Designing a nanobody against a YdhG-like protein

The target is the YdhG-like domain-containing protein of Lewinella sp. 4G2.

Target sequence: MLMLDQDQVLDEFYQRLPENQQVIALVLRELIHETLPEVKEKISWGSPFFNGKRNICYLWVPSKKNPNNAGELGICFNYAPDIEHGGYLDMADRTRYGCHYFNSAEEIDVEALRDILLKAWAR

Starting nanobody, numbered sequentially along the chain: EVQLVESGGGLVQAGGSLRLSCVASGISDKTRWLAWYRQPPGNERDWVATIGRRSIIPADSVKGRFTVSRDNAKNTLYLQMNSLEPEDTATYYCWDFRRNIWGQGTLVTVSS

Co-folded model of the target and the binder:
Amino acid sequence: MLMLDQDQVLDEFYQRLPENQQVIALVLRELIHETLPEVKEKISWGSPFFNGKRNICYLWVPSKKNPNNAGELGICFNYAPDIEHGGYLDMADRTRYGCHYFNSAEEIDVEALRDILLKAWAR
Amino acid sequence: EVQLVESGGGLVQAGGSLRLSCVASGISDKTRWLAWYRQPPGNERDWVATIGRRSIIPADSVKGRFTVSRDNAKNTLYLQMNSLEPEDTATYYCWDFRRNIWGQGTLVTVSS
Repeated sequence: MLMLDQDQVLDEFYQRLPENQQVIALVLRELIHETLPEVKEKISWGSPFFNGKRNICYLWVPSKKNPNNAGELGICFNYAPDIEHGGYLDMADRTRYGCHYFNSAEEIDVEALRDILLKAWAR
Repeated sequence: EVQLVESGGGLVQAGGSLRLSCVASGISDKTRWLAWYRQPPGNERDWVATIGRRSIIPADSVKGRFTVSRDNAKNTLYLQMNSLEPEDTATYYCWDFRRNIWGQGTLVTVSS
């Protein structure tokens, strides 16, 4: 029987991140919860997933073996082609999830992400 | 208009302690979205600690020596710095990451 608290598992994920990725992840986490106060956060596939009736988005640490994922940490949105995001999200070779990667917390476009989060939630 | 004002910096001997304050004016939830950064002379800004809705997380370099707390009634974020080392010498800034607003900074100088 698994006895781990989801809050404990989430805290461990964020605490284990390298410092540069950690600060990006924490800023994104706070923005997501502020924008979507009903959102539920859990670890899935080793990463934080933010869910409503279905998955809204997740945080992603890109593989160092894939140089086309330029950034320290990304946010990926489910059903991105159905969200009006003005090209902010990059599909790459994906069909459902679109992502944006950051090199620092200062690069986070708070207003663009709030808009995308609200549109994703409303679907 | 939202403004952030840091205070409490000064000159201290190694091994000493200081407490920094960051007062957020404007609205009452400002301390929820603050982080401490520092900029050593001639270097880039480094993250020190973040306070968010769910947790307070210090950077590894200051864990166990620096403690973050808040007073929501005064809209103030604190950074308690203990066991200070000369490498802690920097201008310390608070940052409202929701609004992307920085304070003007407070200088901490740690002498050996």

All structures and binding outcomes here are computational estimates, and none has been measured.

The first design applies G52N+F97I to the starting nanobody, our initial template. Gly52 in CDR2 grazes target Glu30, and Phe97 in CDR3 rests against target Val27 and Glu30. The design underperforms in silico. It has no reliable docked arrangement, so either substitution could be responsible.

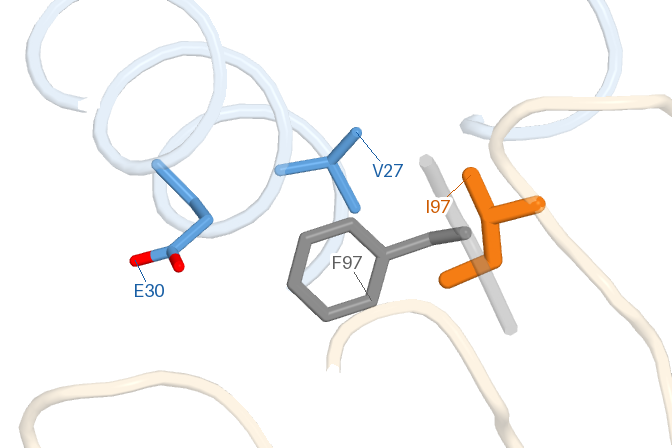
F97I beside target Val27 and Glu30, with the old side chain gray, the new one orange and target residues blue. In every panel, a dashed line is a polar contact in that particular model; a bond that most other predictions lack is treated as absent in the text.

R53K+R54V changes neighbors in CDR2. Arg53 makes a backbone hydrogen bond with target Glu30, while Arg54 forms a salt bridge with target Asp7 but lies near the like-charged target Arg29. Computed binding is about unchanged, and the template stays. Lys53 keeps the backbone bond, Val54 meets target Arg29, Glu30 and His33, and binder Ser55 gains hydrogen bonds to Glu30. These contacts may offset the lost salt bridge.

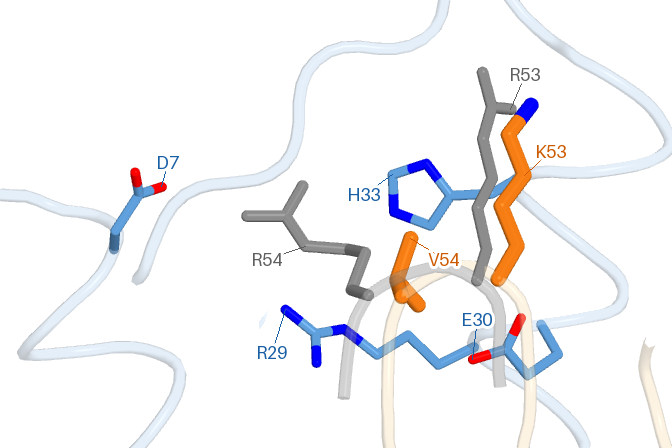
R54V and R53K with target Asp7, Arg29, Glu30 and His33.

T50D+F97R puts charges at CDR2 Thr50, which brushes target Val23 and Leu26, and at Phe97, over target Val27 and Glu30. This design comes out behind in the prediction. Its placement is uncertain, but burying either charge against nonpolar side chains would plausibly be costly.

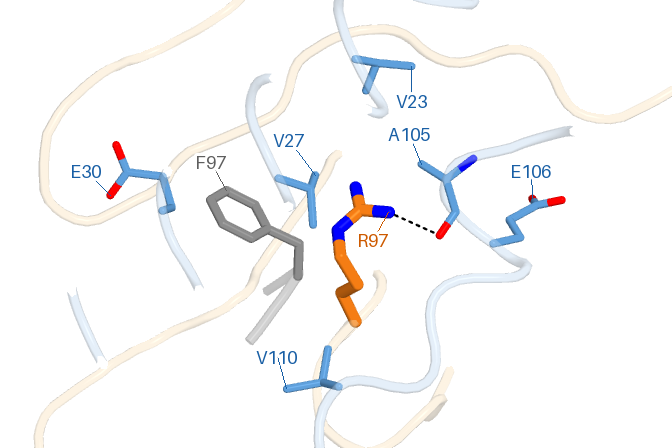
F97R with target Val23, Val27, Glu30, Ala105, Glu106 and Val110.

T50Q+R98I changes the same threonine along with CDR3 Arg98, which pairs with target Glu34 close to target Arg114. Predicted affinity holds roughly level, so neither substitution is kept. Gln50 remains marginal, Ile98 lies against target Leu31 and Glu34, and binder Trp47 loses target Leu26. Nonpolar contact and relief from charge repulsion may compensate for the missing salt bridge.

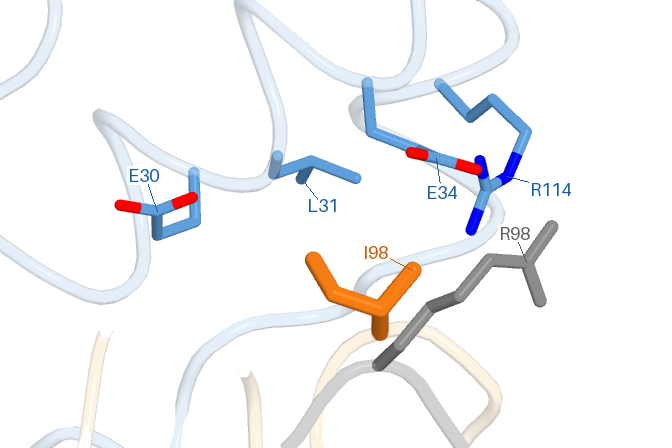
R98I with target Glu30, Leu31, Glu34 and Arg114.

G52L+R98K returns to Gly52, at the edge of target Glu30, and to Arg98, the partner of target Glu34. It outperforms the template in silico by a wide margin and replaces it. The binder shifts, with Leu52 covering target Leu26, Val27 and Glu30 and Lys98 retaining the salt bridge. Binder Trp33 and Arg54 gain hydrogen bonds to Glu30, although Arg54 gives up target Asp7 and binder Trp47 loses some contact. Leucine probably fills space that glycine left empty over the helix, but its effect cannot be separated from the lysine's.

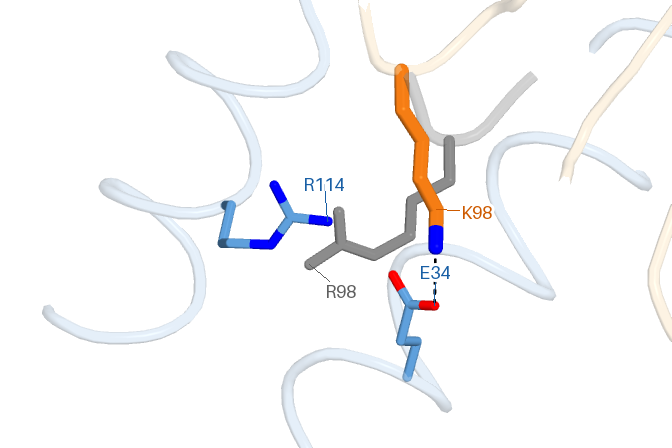
R98K with target Glu34 and Arg114.

Next comes W33S+I57L. In CDR1, Trp33 hydrogen-bonds to target Glu30 and also touches target Leu31 and Glu34; in CDR2, Ile57 sits on target Val23 and Leu26. Computed binding goes up, and this becomes the template. Ser33 preserves the hydrogen bond, and Leu57 extends to target Gln22. Binder Lys98 adds a salt bridge with Glu30 and is no longer near target Arg114. Removing the bulky ring may give the lysine room, though the leucine's fit could matter too.

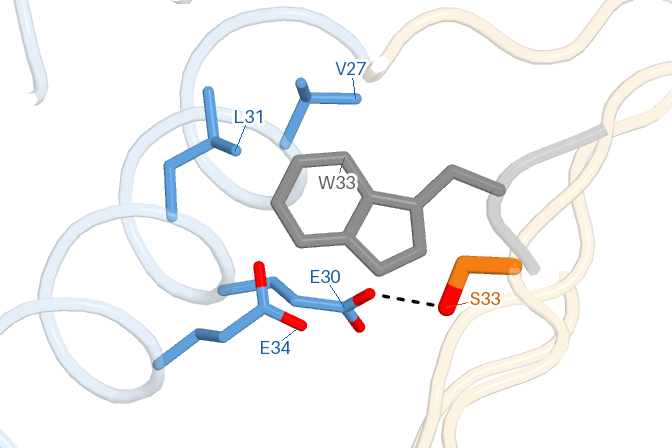
W33S with target Val27, Glu30, Leu31 and Glu34.

T31F+W95R alters CDR1 Thr31, which has no consistent target contact, and CDR3 Trp95, which leans on target Ala105 and Glu106. The pair is expected to reduce affinity sharply. No dependable complex emerges. Arginine might seem suited to a nearby glutamate, but it may be a poor replacement for tryptophan's broad surface; Phe31 could also contribute.

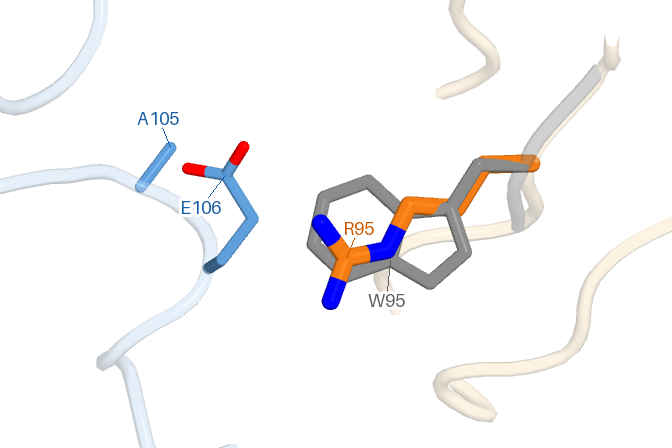
W95R, laid onto the template's pose, with target Ala105 and Glu106.

T31I+A59L changes the same noncontacting threonine and CDR2 Ala59, which just reaches target Glu19. Computed binding goes down steeply. Ile31 stays clear of the target, and Leu59 presses against Glu19. Binder Arg54 gains contacts with target Arg29 and His33, but binder Ser33 loses its bond to target Glu30 and binder Trp47 leaves Glu19. The larger side chain at 59 may lever the binder out of position.

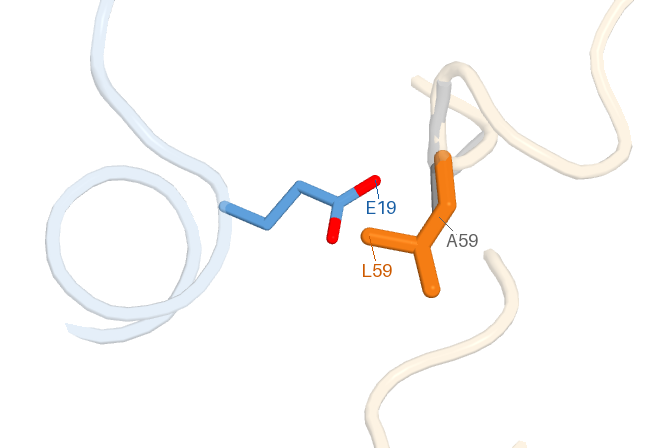
A59L beside target Glu19, with the old binder laid onto the new pose.

S33R+L57Q replaces Ser33, hydrogen-bonded to target Glu30, and Leu57, which covers target Gln22, Val23 and Leu26. The design falls far behind in the prediction. With no trustworthy docking, we can only infer that glutamine suits the nonpolar patch poorly, or that arginine competes with binder Lys98 around Glu30.

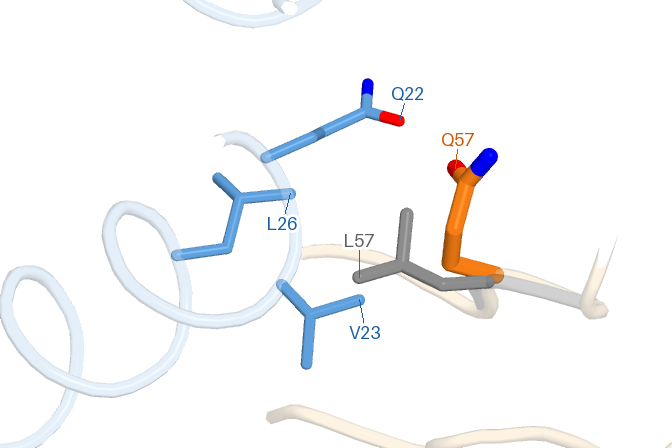
L57Q, laid onto the template's pose, with target Gln22, Val23 and Leu26.

R54K+S55N acts on CDR2, where Arg54 now has no steady partner and Ser55 skims target Leu26. These substitutions are expected to enhance affinity, and both enter the template. Lys54 lightly touches target Glu30, Asn55 settles against Leu26, and binder Arg53 gains a salt bridge with target Glu34. A slightly better seated loop could explain the gain, with neither substitution isolated.

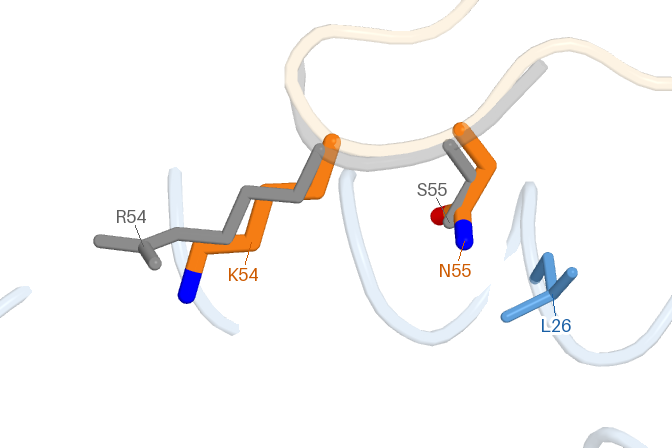
S55N and R54K near target Leu26.

L52N+L57F exchanges two leucines, Leu52 on target Leu26 and Glu30 and Leu57 on target Val23 and Leu26. It underperforms badly in silico. The prediction cannot place it with confidence. Asparagine gives up nonpolar surface, and phenylalanine, although hydrophobic, may have the wrong shape.

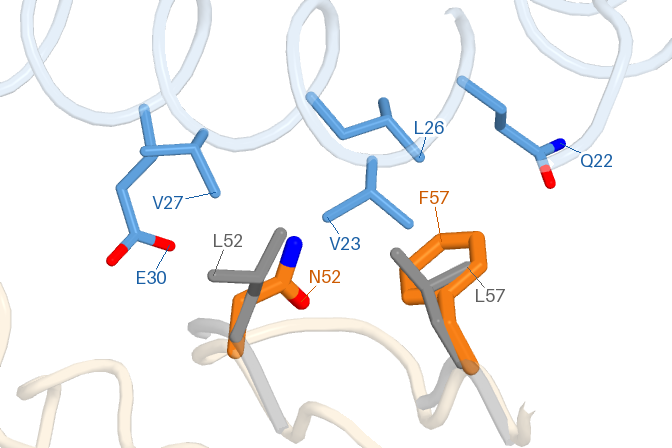
L57F and L52N, laid onto the template's pose, with target Gln22, Val23, Leu26, Val27 and Glu30.

With S33K+N55I, the residues replaced are Ser33, bonded to target Glu30, and Asn55, against target Leu26. Computed binding goes down by a large amount. No clear binding mode remains. As with arginine, a positive charge at 33 may conflict with binder Lys98, though branched Ile55 could instead distort the loop.

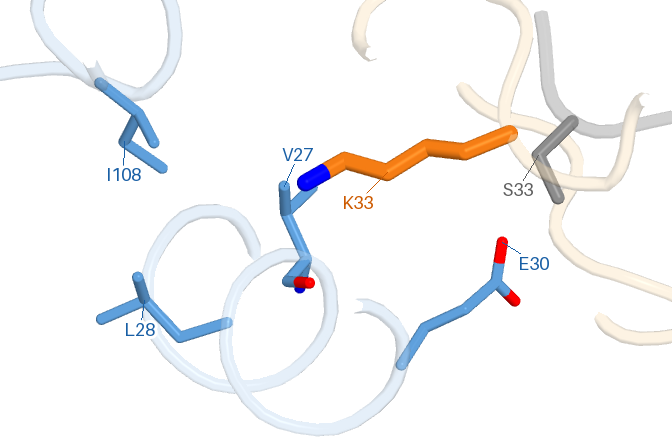
S33K, laid onto the template's pose, with target Val27, Leu28, Glu30 and Ile108.

T31I+R53I pairs Thr31, still away from the target, with Arg53, which has a backbone hydrogen bond to target Glu30 and a salt bridge with target Glu34. The prediction is essentially a tie, and the template stands. Ile53 keeps the backbone bond and contact with Glu30, so the salt bridge appears dispensable. Ile31 again touches nothing consistently, and its tolerance here points toward A59L as the cause of the earlier drop.

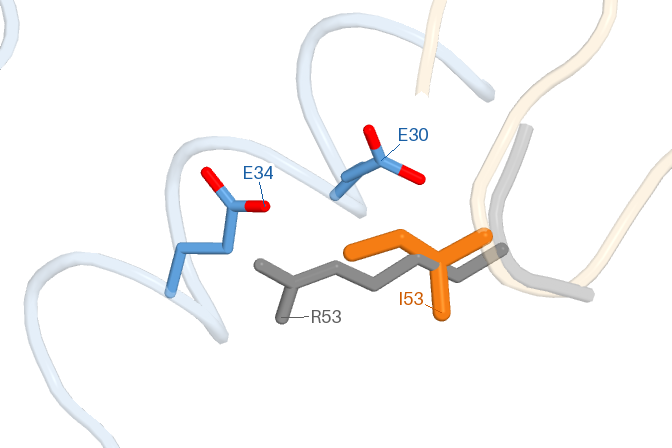
R53I with target Glu30 and Glu34.

L57A+F97R changes Leu57, over target Val23 and Leu26, and Phe97, over target Val27. The result comes out far behind in the prediction. Its docking is unresolved. Alanine probably leaves a gap, while arginine brings charge to a nonpolar contact, and either might suffice.

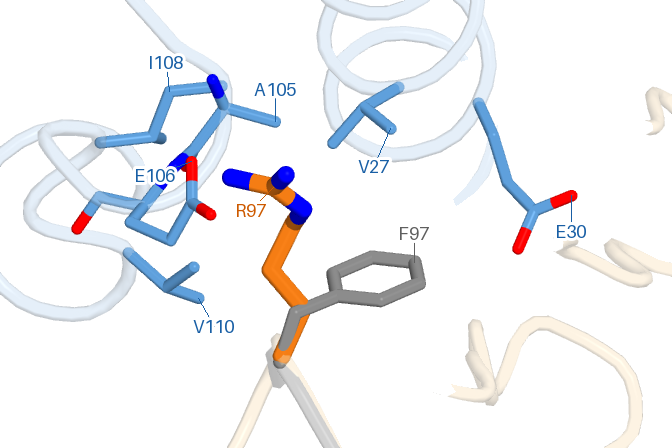
F97R, laid onto the template's pose, with target Val27, Glu30, Ala105, Glu106, Ile108 and Val110.

L57W+F97S enlarges the residue facing target Val23 and Leu26 and shrinks the one facing target Val27. A large reduction in affinity is expected. Again no convincing complex forms. Tryptophan may crowd the helix, and serine cannot supply the cover that phenylalanine gives.

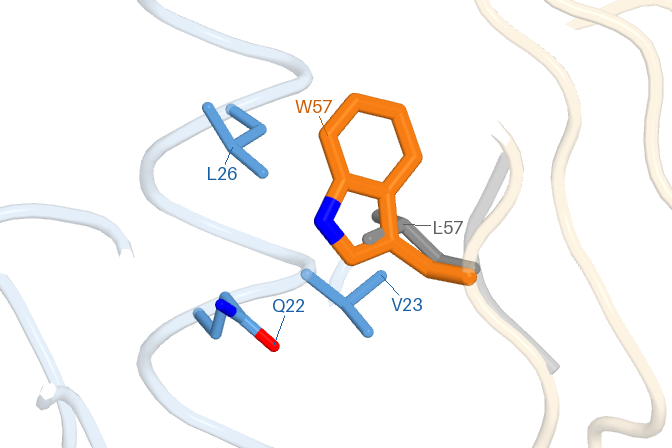
L57W, laid onto the template's pose, with target Gln22, Val23 and Leu26.

R53N+L57Y replaces Arg53, which engages target Glu30 and Glu34, and Leu57, on target Val23 and Leu26. This design strongly underperforms in silico. Its position on the target is undetermined. Since position 53 has accepted lysine and isoleucine, the tyrosine ring is the likelier problem, though asparagine is not cleared.

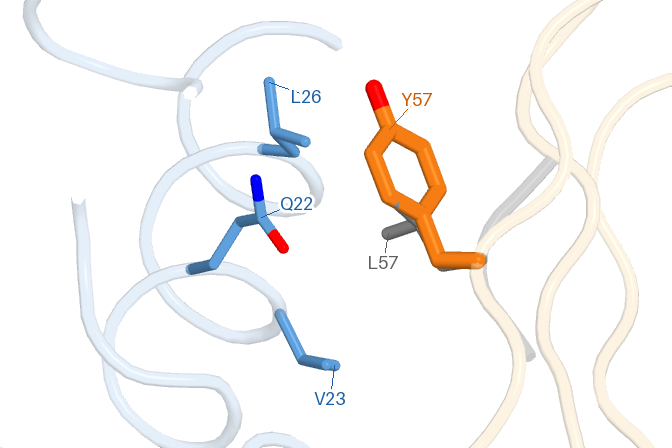
L57Y, laid onto the template's pose, with target Gln22, Val23 and Leu26.

N55D+L57R introduces charges at Asn55 and Leu57, both touching target Leu26, with Leu57 also on target Val23. Computed binding goes down markedly. Asp55 pairs with target Arg29 but sits near target Asp11, while Arg57 pairs with Asp11 and bonds to target Gln15 but sits near Arg29. Arg57 keeps Leu26 and loses Val23, and binder Arg53 loses its bonds to target Glu30 and Glu34. The new salt bridges, each beside a like charge, seem to draw the loop away from better contacts.

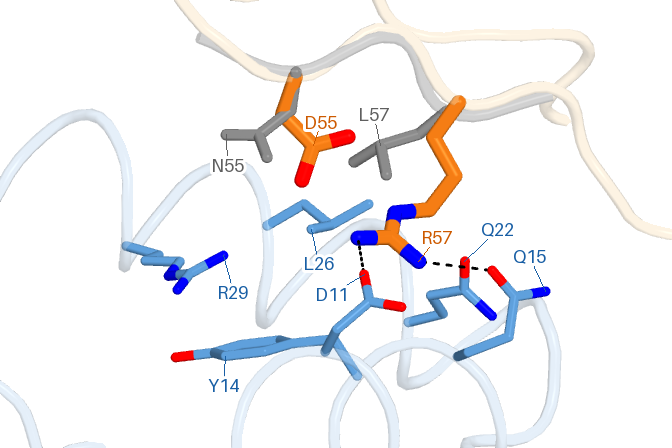
L57R and N55D with target Asp11, Tyr14, Gln15, Gln22, Leu26 and Arg29, with the old binder laid onto the new pose.

The best design overall carries W33S+G52L+R54K+S55N+I57L+R98K. It has a confidently modelled interface and comes out far ahead of the starting nanobody in the prediction.

Final sequence: EVQLVESGGGLVQAGGSLRLSCVASGISDKTRSLAWYRQPPGNERDWVATILRKNILPADSVKGRFTVSRDNAKNTLYLQMNSLEPEDTATYYCWDFKRNIWGQGTLVTVSS

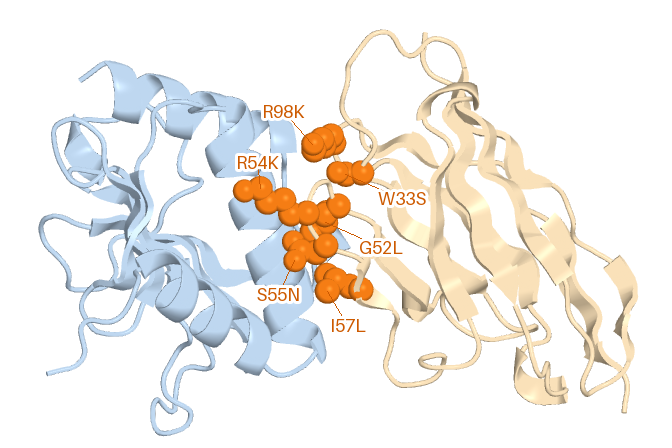
The whole final complex, with the target pale blue, the binder pale orange and side chains that differ from the start as orange spheres.

The predictions favor a binder that covers the target's nonpolar helical patch of Val23, Leu26 and Val27 with well-fitted hydrophobic side chains: leucine at 52 and 57 and phenylalanine at 97, with Asn55 alongside. At the neighboring target Glu30 and Glu34, they favor a small hydrogen-bonding residue at 33, lysine at 98 reaching both carboxylates, and a backbone bond from position 53, whose side chain has some freedom. On the flanks, binder Trp95 and framework Tyr37 meet target Glu106, while framework Trp47 and Asp60 meet target Glu19, the aspartate despite its like charge.

The predictions argue against aromatic, polar, charged or very small replacements for Leu57, asparagine at 52, positive charge at 33, extra bulk at 59, and giving up the rings at 95 and 97. Because substitutions were made in pairs, these preferences remain inferences. Together they suggest that added salt bridges are a poor trade for a close fit along the helix.